# Side-chain changes in a nanobody against a Mycolicibacterium DUF4031 protein

The target, a DUF4031 domain-containing protein from Mycolicibacterium, presents a surface where methionine, leucine and aromatic side chains lie among arginines and acidic residues. A binder must cover the nonpolar groups without leaving neighbouring charges stranded away from water. All structures and binding changes here are computed by a predictive model, not measured.

Target sequence: MTVYVDDMRLPVRTGQHEVHWSQLLADSEIELHVFAARLGLGRHSARELESPIAHYEVNETMRRKALAAGAVAIGYLSPERAELIRRRRAATHVPVDSRVAAAIARTRSVDAQTG

Starting nanobody: QVQLVESGGGLVQAGGSLRLSCAASGSIPNIHVMGWYRQAPGKERELVAAIMSDGRTDYADSVKGRFTISRDNAKNTVYLQMNSLKPEDTAVYYCNFESFIYRGGPIYSSEYWGKGTPVTVSS

Modelled complex:
Amino acid sequence: MTVYVDDMRLPVRTGQHEVHWSQLLADSEIELHVFAARLGLGRHSARELESPIAHYEVNETMRRKALAAGAVAIGYLSPERAELIRRRRAATHVPVDSRVAAAIARTRSVDAQTG
Amino acid sequence: QVQLVESGGGLVQAGGSLRLSCAASGSIPNIHVMGWYRQAPGKERELVAAIMSDGRTDYADSVKGRFTISRDNAKNTVYLQMNSLKPEDTAVYYCNFESFIYRGGPIYSSEYWGKGTPVTVSS
Repeated sequence: MTVYVDDMRLPVRTGQHEVHWSQLLADSEIELHVFAARLGLGRHSARELESPIAHYEVNETMRRKALAAGAVAIGYLSPERAELIRRRRAATHVPVDSRVAAAIARTRSVDAQTG
Repeated sequence: QVQLVESGGGLVQAGGSLRLSCAASGSIPNIHVMGWYRQAPGKERELVAAIMSDGRTDYADSVKGRFTISRDNAKNTVYLQMNSLKPEDTAVYYCNFESFIYRGGPIYSSEYWGKGTPVTVSS
């Protein structure tokens, strides 16, 4: 099981405090959910499911817990993260109904049509 | 809607310099990542340099020490200073912005690309 946590650290202000959000990813969505459950992350924190960029949102405290529990650190801008997403995109090829869903998920950050 | 516009490309001799700029035509909220990518004919688009809102940068190994990325958050503008240019740097250069929106629940992302500016480095 290989689960990754990146260092996106997107700053979001909440009142007087600033929270930094990063992403927990995995080689497969099943591995991701199993690992997240061990950390106490609910499914409501999962994003972009059934897509190459499926992840959980983690703050700095949970990021440290993920690393302690065996997640592998990767850079948000790193080629390792890009290759993970490329592998996940290839793995989303499935039968006809799932193909339409995967095509839509693959193009969520840009406008696209499913054929 | 919002468009990214690159400028500063052109033809230059090896050893020369160019400065690329990229700005958004309108307001884009919360741009965390700004970057430059390039694509030479017959090759895949590759990351050249990226800069995050907290100042962290990353560079392709092939440009480290020669290229410098910077950003002006007030103008939503990213720059790439390219020094000691080599013929291998010849490509179309694209800027990319990654914007995030938080409304107390999920974080939403949007990705913006420019149309590209050609850079040719002659020997």

Numbering is sequential along each chain and follows no antibody scheme. Residues belong to the binder unless marked as the target's. Each mutant is built on and compared with the reference, the best design up to that point.

## 1. F100P

F100, in CDR3, packs against target M8 and L10. F100P is predicted to be roughly affinity-preserving and is not carried forward. Proline keeps the contact with target L10 but loses M8, which suggests that a large ring is dispensable here in the starting design.

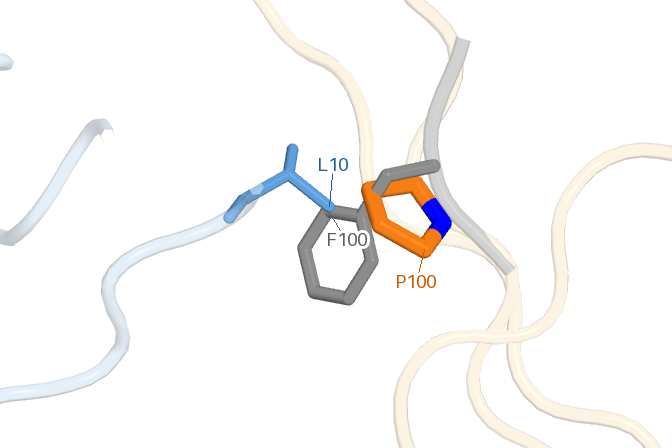
F100P beside target L10, with the old binder laid onto the new pose; in close-ups the old side chain is gray, the new one orange and target residues blue. Throughout, dashed lines are the polar contacts of just the one model drawn; a bond that most other predictions lack is treated as absent in the text.

## 2. P106R/S109Y

In CDR3, P106 rests on target R47, while S109 has no stable partner. From what the model says, P106R/S109Y likely enhances binding, and it becomes the reference.

Y109 packs on target M8 and L10 and hydrogen-bonds to target E57. R106 still lies against target R47, now pairing like charges, and V33 loses target Y76. Tyrosine's combination of ring and hydroxyl plausibly suits this mixed patch, although the changes are not separated here.

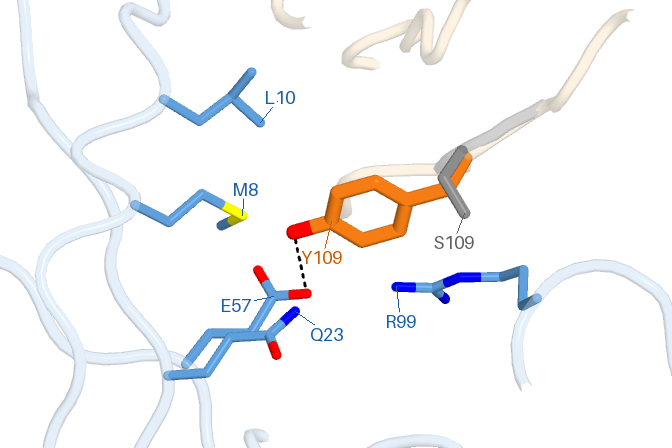
S109Y with target M8, L10, Q23, E57 and R99, the old binder laid onto the new pose.

## 3. A50I/I107H

A50, in CDR2, contacts target L77, and I107, in CDR3, packs on target L10 and W21. According to the structural model, A50I/I107H greatly decreases binding, and it is dropped. No reliable complex is obtained. Crowding at position 50 or a polar ring on a hydrophobic patch could each be responsible.

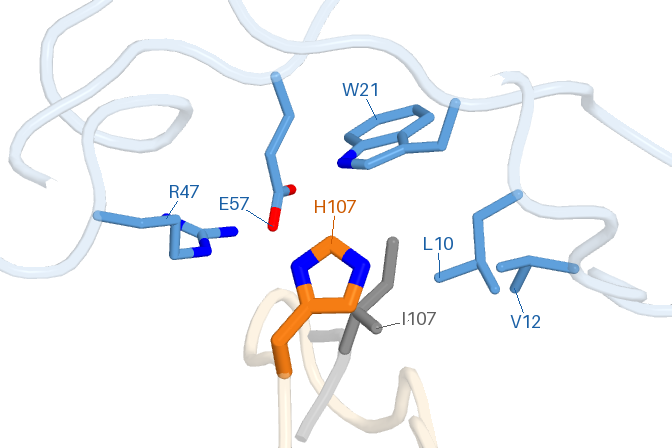
I107H with target L10, V12, W21, R47 and E57.

## 4. S53I/I107V

S53, in CDR2, only grazes target P11, while I107 covers target L10 and W21. As a variant of the reference, S53I/I107V is a weaker predicted binder and is set aside.

I53 finds no lasting contact, and V107 keeps target L10 but not W21. The binder shifts, and V33 regains target Y76. Valine may be too short to span the patch, though S53I could also contribute.

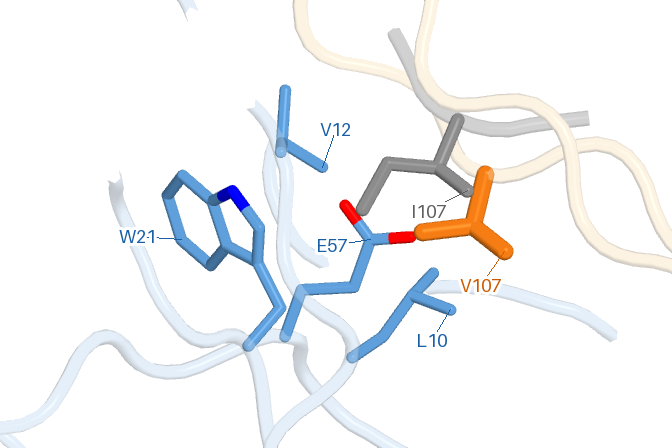
I107V with target L10, V12, W21 and E57.

## 5. R56K/E98V

R56, in CDR2, hydrogen-bonds to the backbone of target D7 and M8 and forms a salt bridge with D7, despite nearby target R9. E98, in CDR3, hydrogen-bonds to target Y76 and pairs with target R106. Grafting R56K/E98V onto the reference sharply loosens its predicted grip, so neither change is kept.

The model cannot place this mutant with confidence. Lysine lacks arginine's broad array of hydrogen-bond donors, and valine has no polar group, so either change might explain the loss.

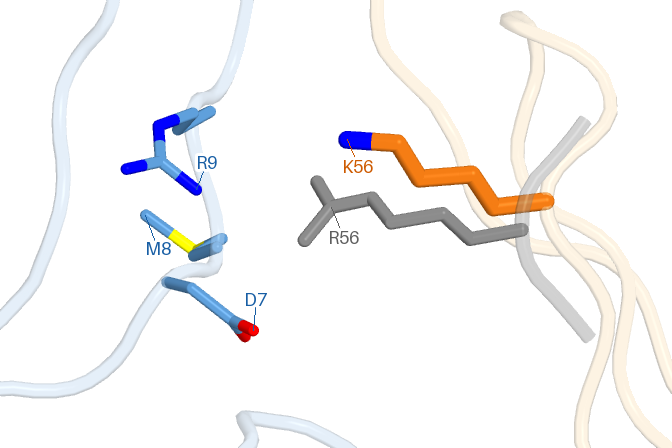
R56K with target D7, M8 and R9, the mutant laid onto the earlier pose.

## 6. D58N

D58, in CDR2, packs on target L77 and forms a salt bridge with target R108. D58N is predicted to be affinity-enhancing and becomes the reference.

Asparagine gives up the salt bridge but keeps the packing and hydrogen-bonds to the backbone of target L77. Elsewhere, E111 gains contact with target S98 and the backbone of target R99. A neutral amide, which can donate a hydrogen bond, probably suits this spot beside a leucine better than a carboxylate.

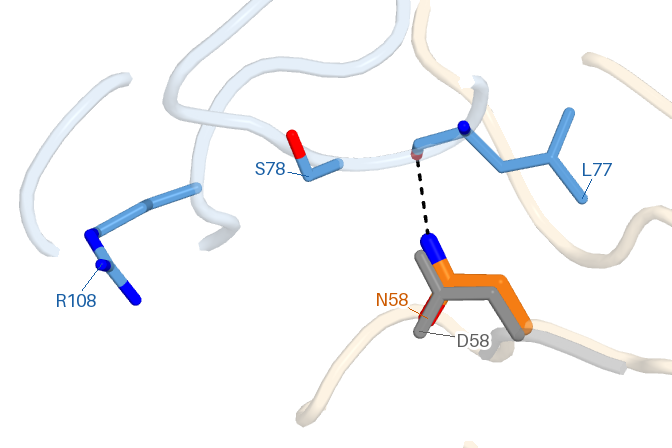
D58N with target L77, S78 and R108.

## 7. G104R/S110D

Neither G104 nor S110, both in CDR3, touches the target consistently. From what the model says, G104R/S110D likely strengthens binding, and it is the new reference.

The new side chains make no stable contacts either. However, F100 gains target P11, W113 gains target A101, and Y109 hydrogen-bonds to target Q23 while losing its packing on target L10 and R99. An indirect effect on loop shape is possible, but the contacts do not establish the cause.

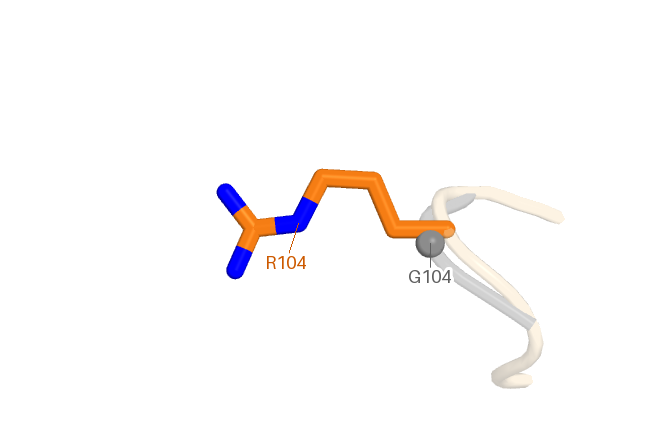
G104R, with no target residue close enough to be drawn.

## 8. R106Y/Y109V

Binder R106 lies against target R47. Y109 packs on target M8 and E57 and hydrogen-bonds to target Q23 and E57. According to the structural model, R106Y/Y109V strongly decreases binding, and the reference stands.

Y106 retains target R47, but V109 reaches only target R99, and H32 and F100 lose target P11. Losing the contacts of Y109 probably outweighs any relief of charge repulsion.

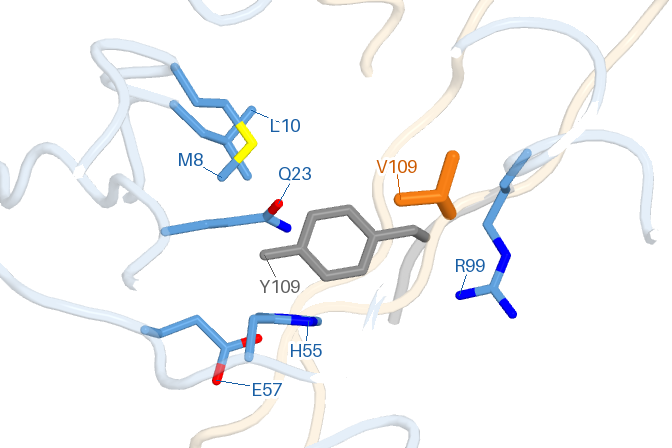
Y109V with target M8, L10, Q23, H55, E57 and R99.

## 9. H32F

H32, in CDR1, hydrogen-bonds to the backbone of target M8 and packs on target L10 and P11. H32F is a far weaker predicted binder than the reference and is discarded. It yields no trustworthy pose. Phenylalanine is larger and lacks ring nitrogens, so it likely leaves the target backbone without a partner.

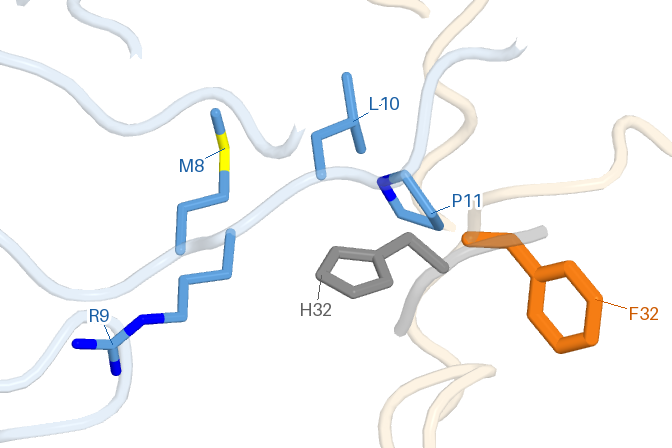
H32F with target M8, R9, L10 and P11, the mutant laid onto the earlier pose.

## 10. Y109I

This mutant changes only Y109, the partner of target M8, Q23 and E57. Grafting Y109I onto the reference greatly loosens its modelled grip, and tyrosine stays.

Isoleucine merely brushes target M8, Q23 and R99. I107 picks up target E57, while F100 loses target P11. Hydrophobicity alone appears insufficient without tyrosine's reach and hydroxyl.

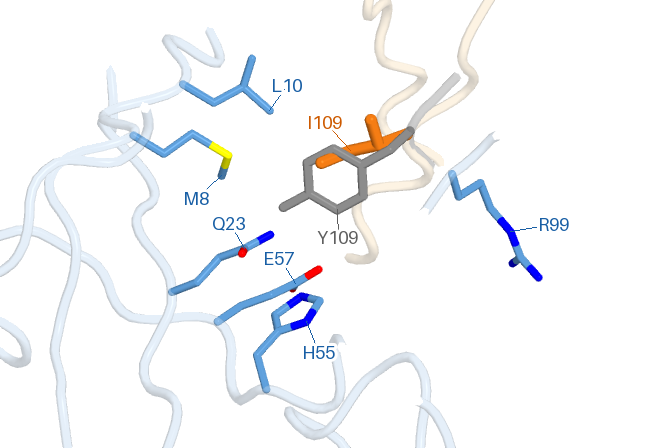
Y109I with target M8, L10, Q23, H55, E57 and R99.

## 11. N96S

N96, at the base of CDR3, makes marginal contact with target A102. N96S is predicted to be affinity-lowering and is not retained. Serine has no steady partner, and Y109 loses its packing on target E57. N96 may support the loop, since its own contact hardly explains the result.

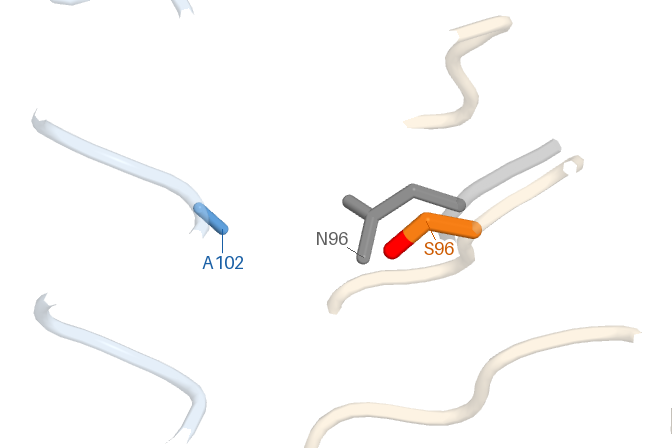
N96S beside target A102.

## 12. E98K/Y109V

E98 engages target Y76 and R106, while Y109 engages target M8, Q23 and E57. From what the model says, E98K/Y109V likely diminishes binding severely, and it is dropped.

K98 scarcely reaches target Y76, and V109 has no stable contact. The binder moves, and framework Y37 loses target A102 and A105. Reversing the charge opposite target R106 and removing the tyrosine could both contribute.

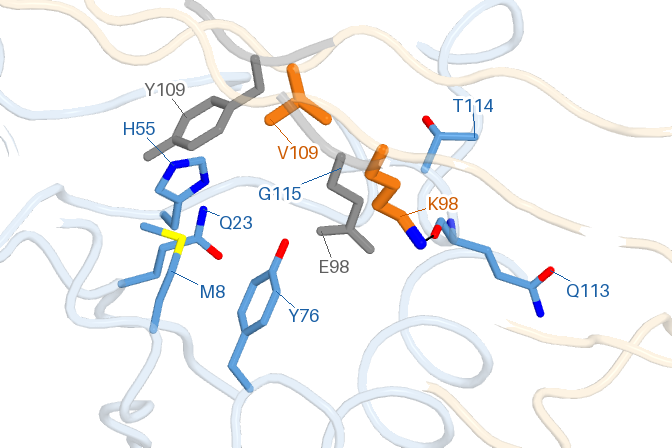
Y109V and E98K with target residues including M8, Q23, H55 and Y76.

## 13. G105T/Y109W

G105, in CDR3, has no regular partner, whereas Y109 meets target M8, Q23 and E57. According to the structural model, G105T/Y109W greatly decreases binding, leaving the reference in place.

T105 grazes target R47, and W109 packs on target R99 instead of tyrosine's partners. The larger indole may be unable to reproduce tyrosine's geometry, although this mutant does not isolate that change.

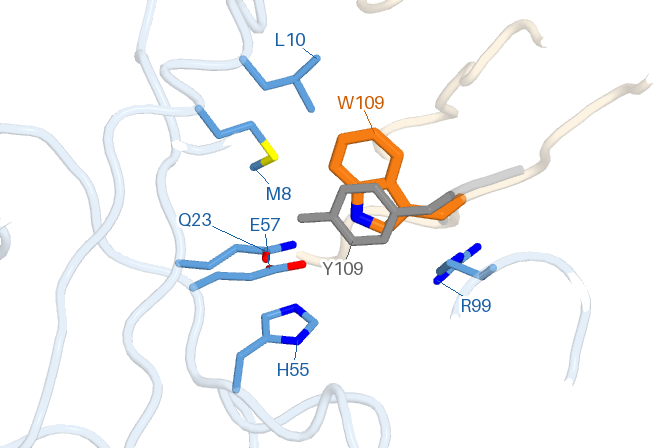
Y109W with target M8, L10, Q23, H55, E57 and R99.

## 14. I107T

I107 packs on target L10 and W21. As a variant of the reference, I107T is expected to be a weaker binder and is not adopted.

Threonine trades that packing for a hydrogen bond to target E57. F100 moves from target P11 and V12 to M8, and Y109 loses target M8. The polar contact apparently does not repay the lost hydrophobic cover, consistent with the valine and histidine mutants.

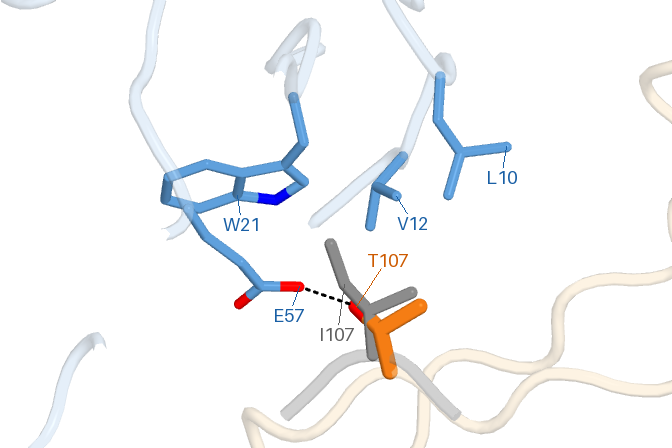
I107T with target L10, V12, W21 and E57.

## 15. R106M/Y109E

Binder R106 contacts target R47, and Y109 hydrogen-bonds to target Q23 and E57. Grafting R106M/Y109E onto the reference sharply loosens its computed grip, and both changes are rejected.

Neither new residue holds a contact. The pose shifts, and Y37 loses target A102, A105 and R106. Glutamate may be repelled by target E57, though the effect of methionine cannot be separated.

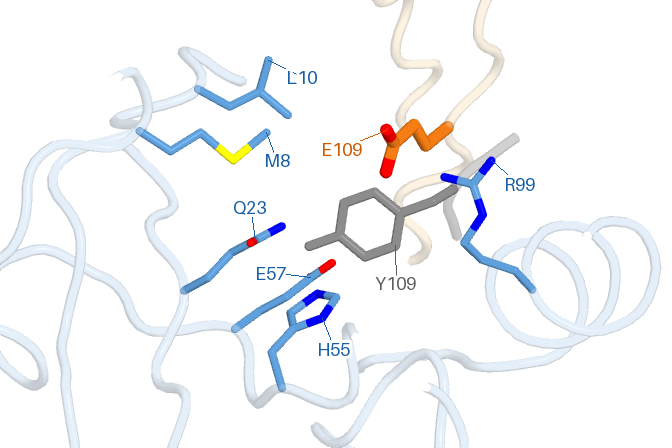
Y109E with target M8, L10, Q23, H55, E57 and R99.

## 16. F100L/Y109R

F100 now covers target L10, P11 and V12, and Y109 contacts target M8, Q23 and E57. F100L/Y109R is predicted to be strongly affinity-lowering and is set aside.

In a displaced pose, L100 packs on target M8 and L10, while R109 only skims target Y76. Arginine forms no salt bridge with target E57, suggesting that complementary charge does not substitute for tyrosine's fit. The leucine's share of the loss is unknown.

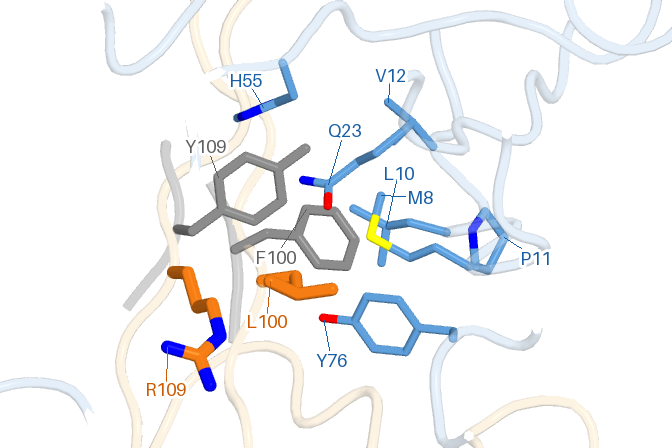
Y109R and F100L with target M8, L10, P11, V12, Q23, H55 and Y76.

## 17. Y109W

Here tryptophan alone replaces Y109, which contacts target M8, Q23 and E57. From what the model says, Y109W likely weakens binding by a wide margin, and it is not kept.

The binder repositions, W109 lands on target I53, and Y37 loses target A102, A105 and R106. Tryptophan is therefore sufficient for a large predicted loss without G105T, probably because its shape and hydrogen-bond donor differ from tyrosine's.

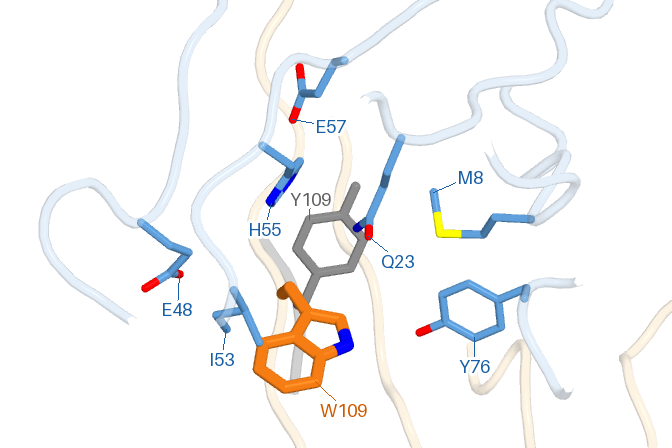
Y109W with target M8, Q23, E48, I53, H55, E57 and Y76.

## 18. H32F/Y102M

H32 contacts target M8, L10 and P11, and Y102, in CDR3, packs on target V12 and T14. According to the structural model, H32F/Y102M greatly decreases binding, and the reference is unchanged. No dependable pose emerges. H32F behaves this way alone, so the mutant reveals little about position 102.

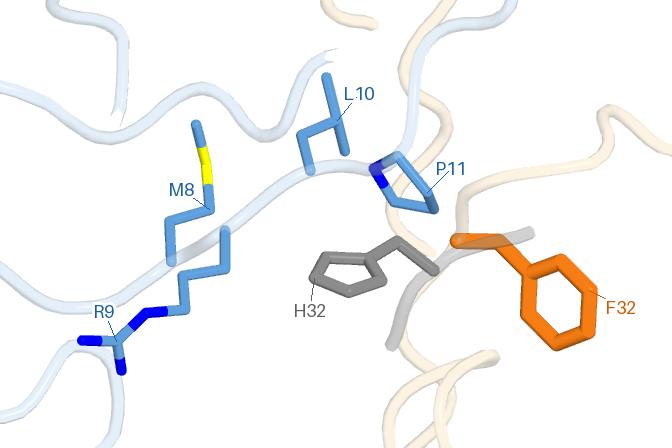
H32F with target M8, R9, L10 and P11, the mutant laid onto the earlier pose.

## 19. R106P/Y109S

These changes restore the starting residues, replacing R106 beside target R47 and Y109 beside target M8, Q23 and E57. R106P/Y109S is a much weaker predicted binder than the reference and is discarded.

P106 packs on target R47, but S109 has no lasting partner. The pose shifts, I107 engages target E57, and Y37 loses target A102 and A105. Given the single changes at position 109, the missing tyrosine is the likelier cause.

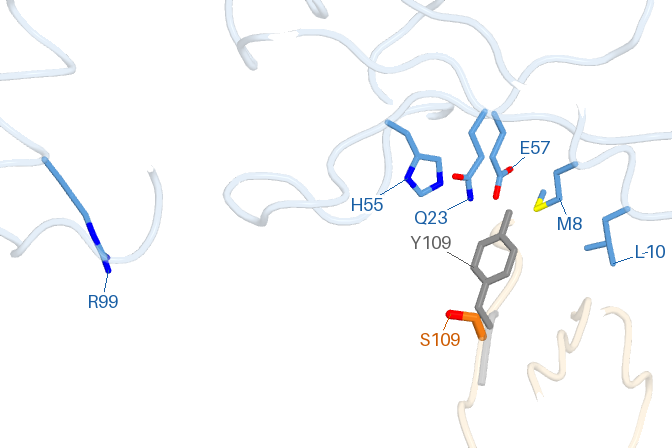
Y109S with target M8, L10, Q23, H55, E57 and R99.

## What the target favors

The best design is mutant 7, which carries D58N/G104R/P106R/S109Y/S110D. It has a confidently modelled interface and is predicted to bind far better than the starting nanobody.

Final sequence: QVQLVESGGGLVQAGGSLRLSCAASGSIPNIHVMGWYRQAPGKERELVAAIMSDGRTNYADSVKGRFTISRDNAKNTVYLQMNSLKPEDTAVYYCNFESFIYRRGRIYYDEYWGKGTPVTVSS

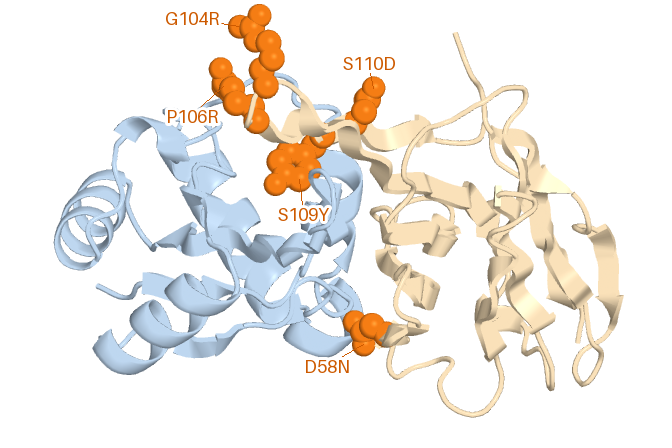
The final complex, with the target pale blue, the binder pale orange and side chains that differ from the start shown as orange spheres.

The predictions favor tyrosine at position 109, with its ring against target M8 and its hydroxyl serving target Q23 and E57. They also favor histidine at 32 for the backbone of target M8, isoleucine at 107 over target L10 and W21, and a neutral amide at 58 beside target L77. Asparagine is preferred to serine at 96.

R56 and E98 supply charges complementary to target D7 and R106, and the small A50 sits against target L77, but these are changed only in combination. R104, R106 and D110 likewise arrive in pairs of changes, so their individual value is unresolved. Position 100 tolerates proline in the starting design. M52 on target M8, Y76 and L77, and framework Y37, L47 and W113 on the helix spanning target A101 to R106, contribute modelled contacts but are untested.

The predictions argue against replacing Y109 with aliphatic, charged or bulkier residues, removing the hydrogen-bonding ring at 32, or making 107 smaller or more polar. Overall, they favor side chains that cover the target's hydrophobic patches while placing a polar group precisely on the neighbouring backbone or side chain.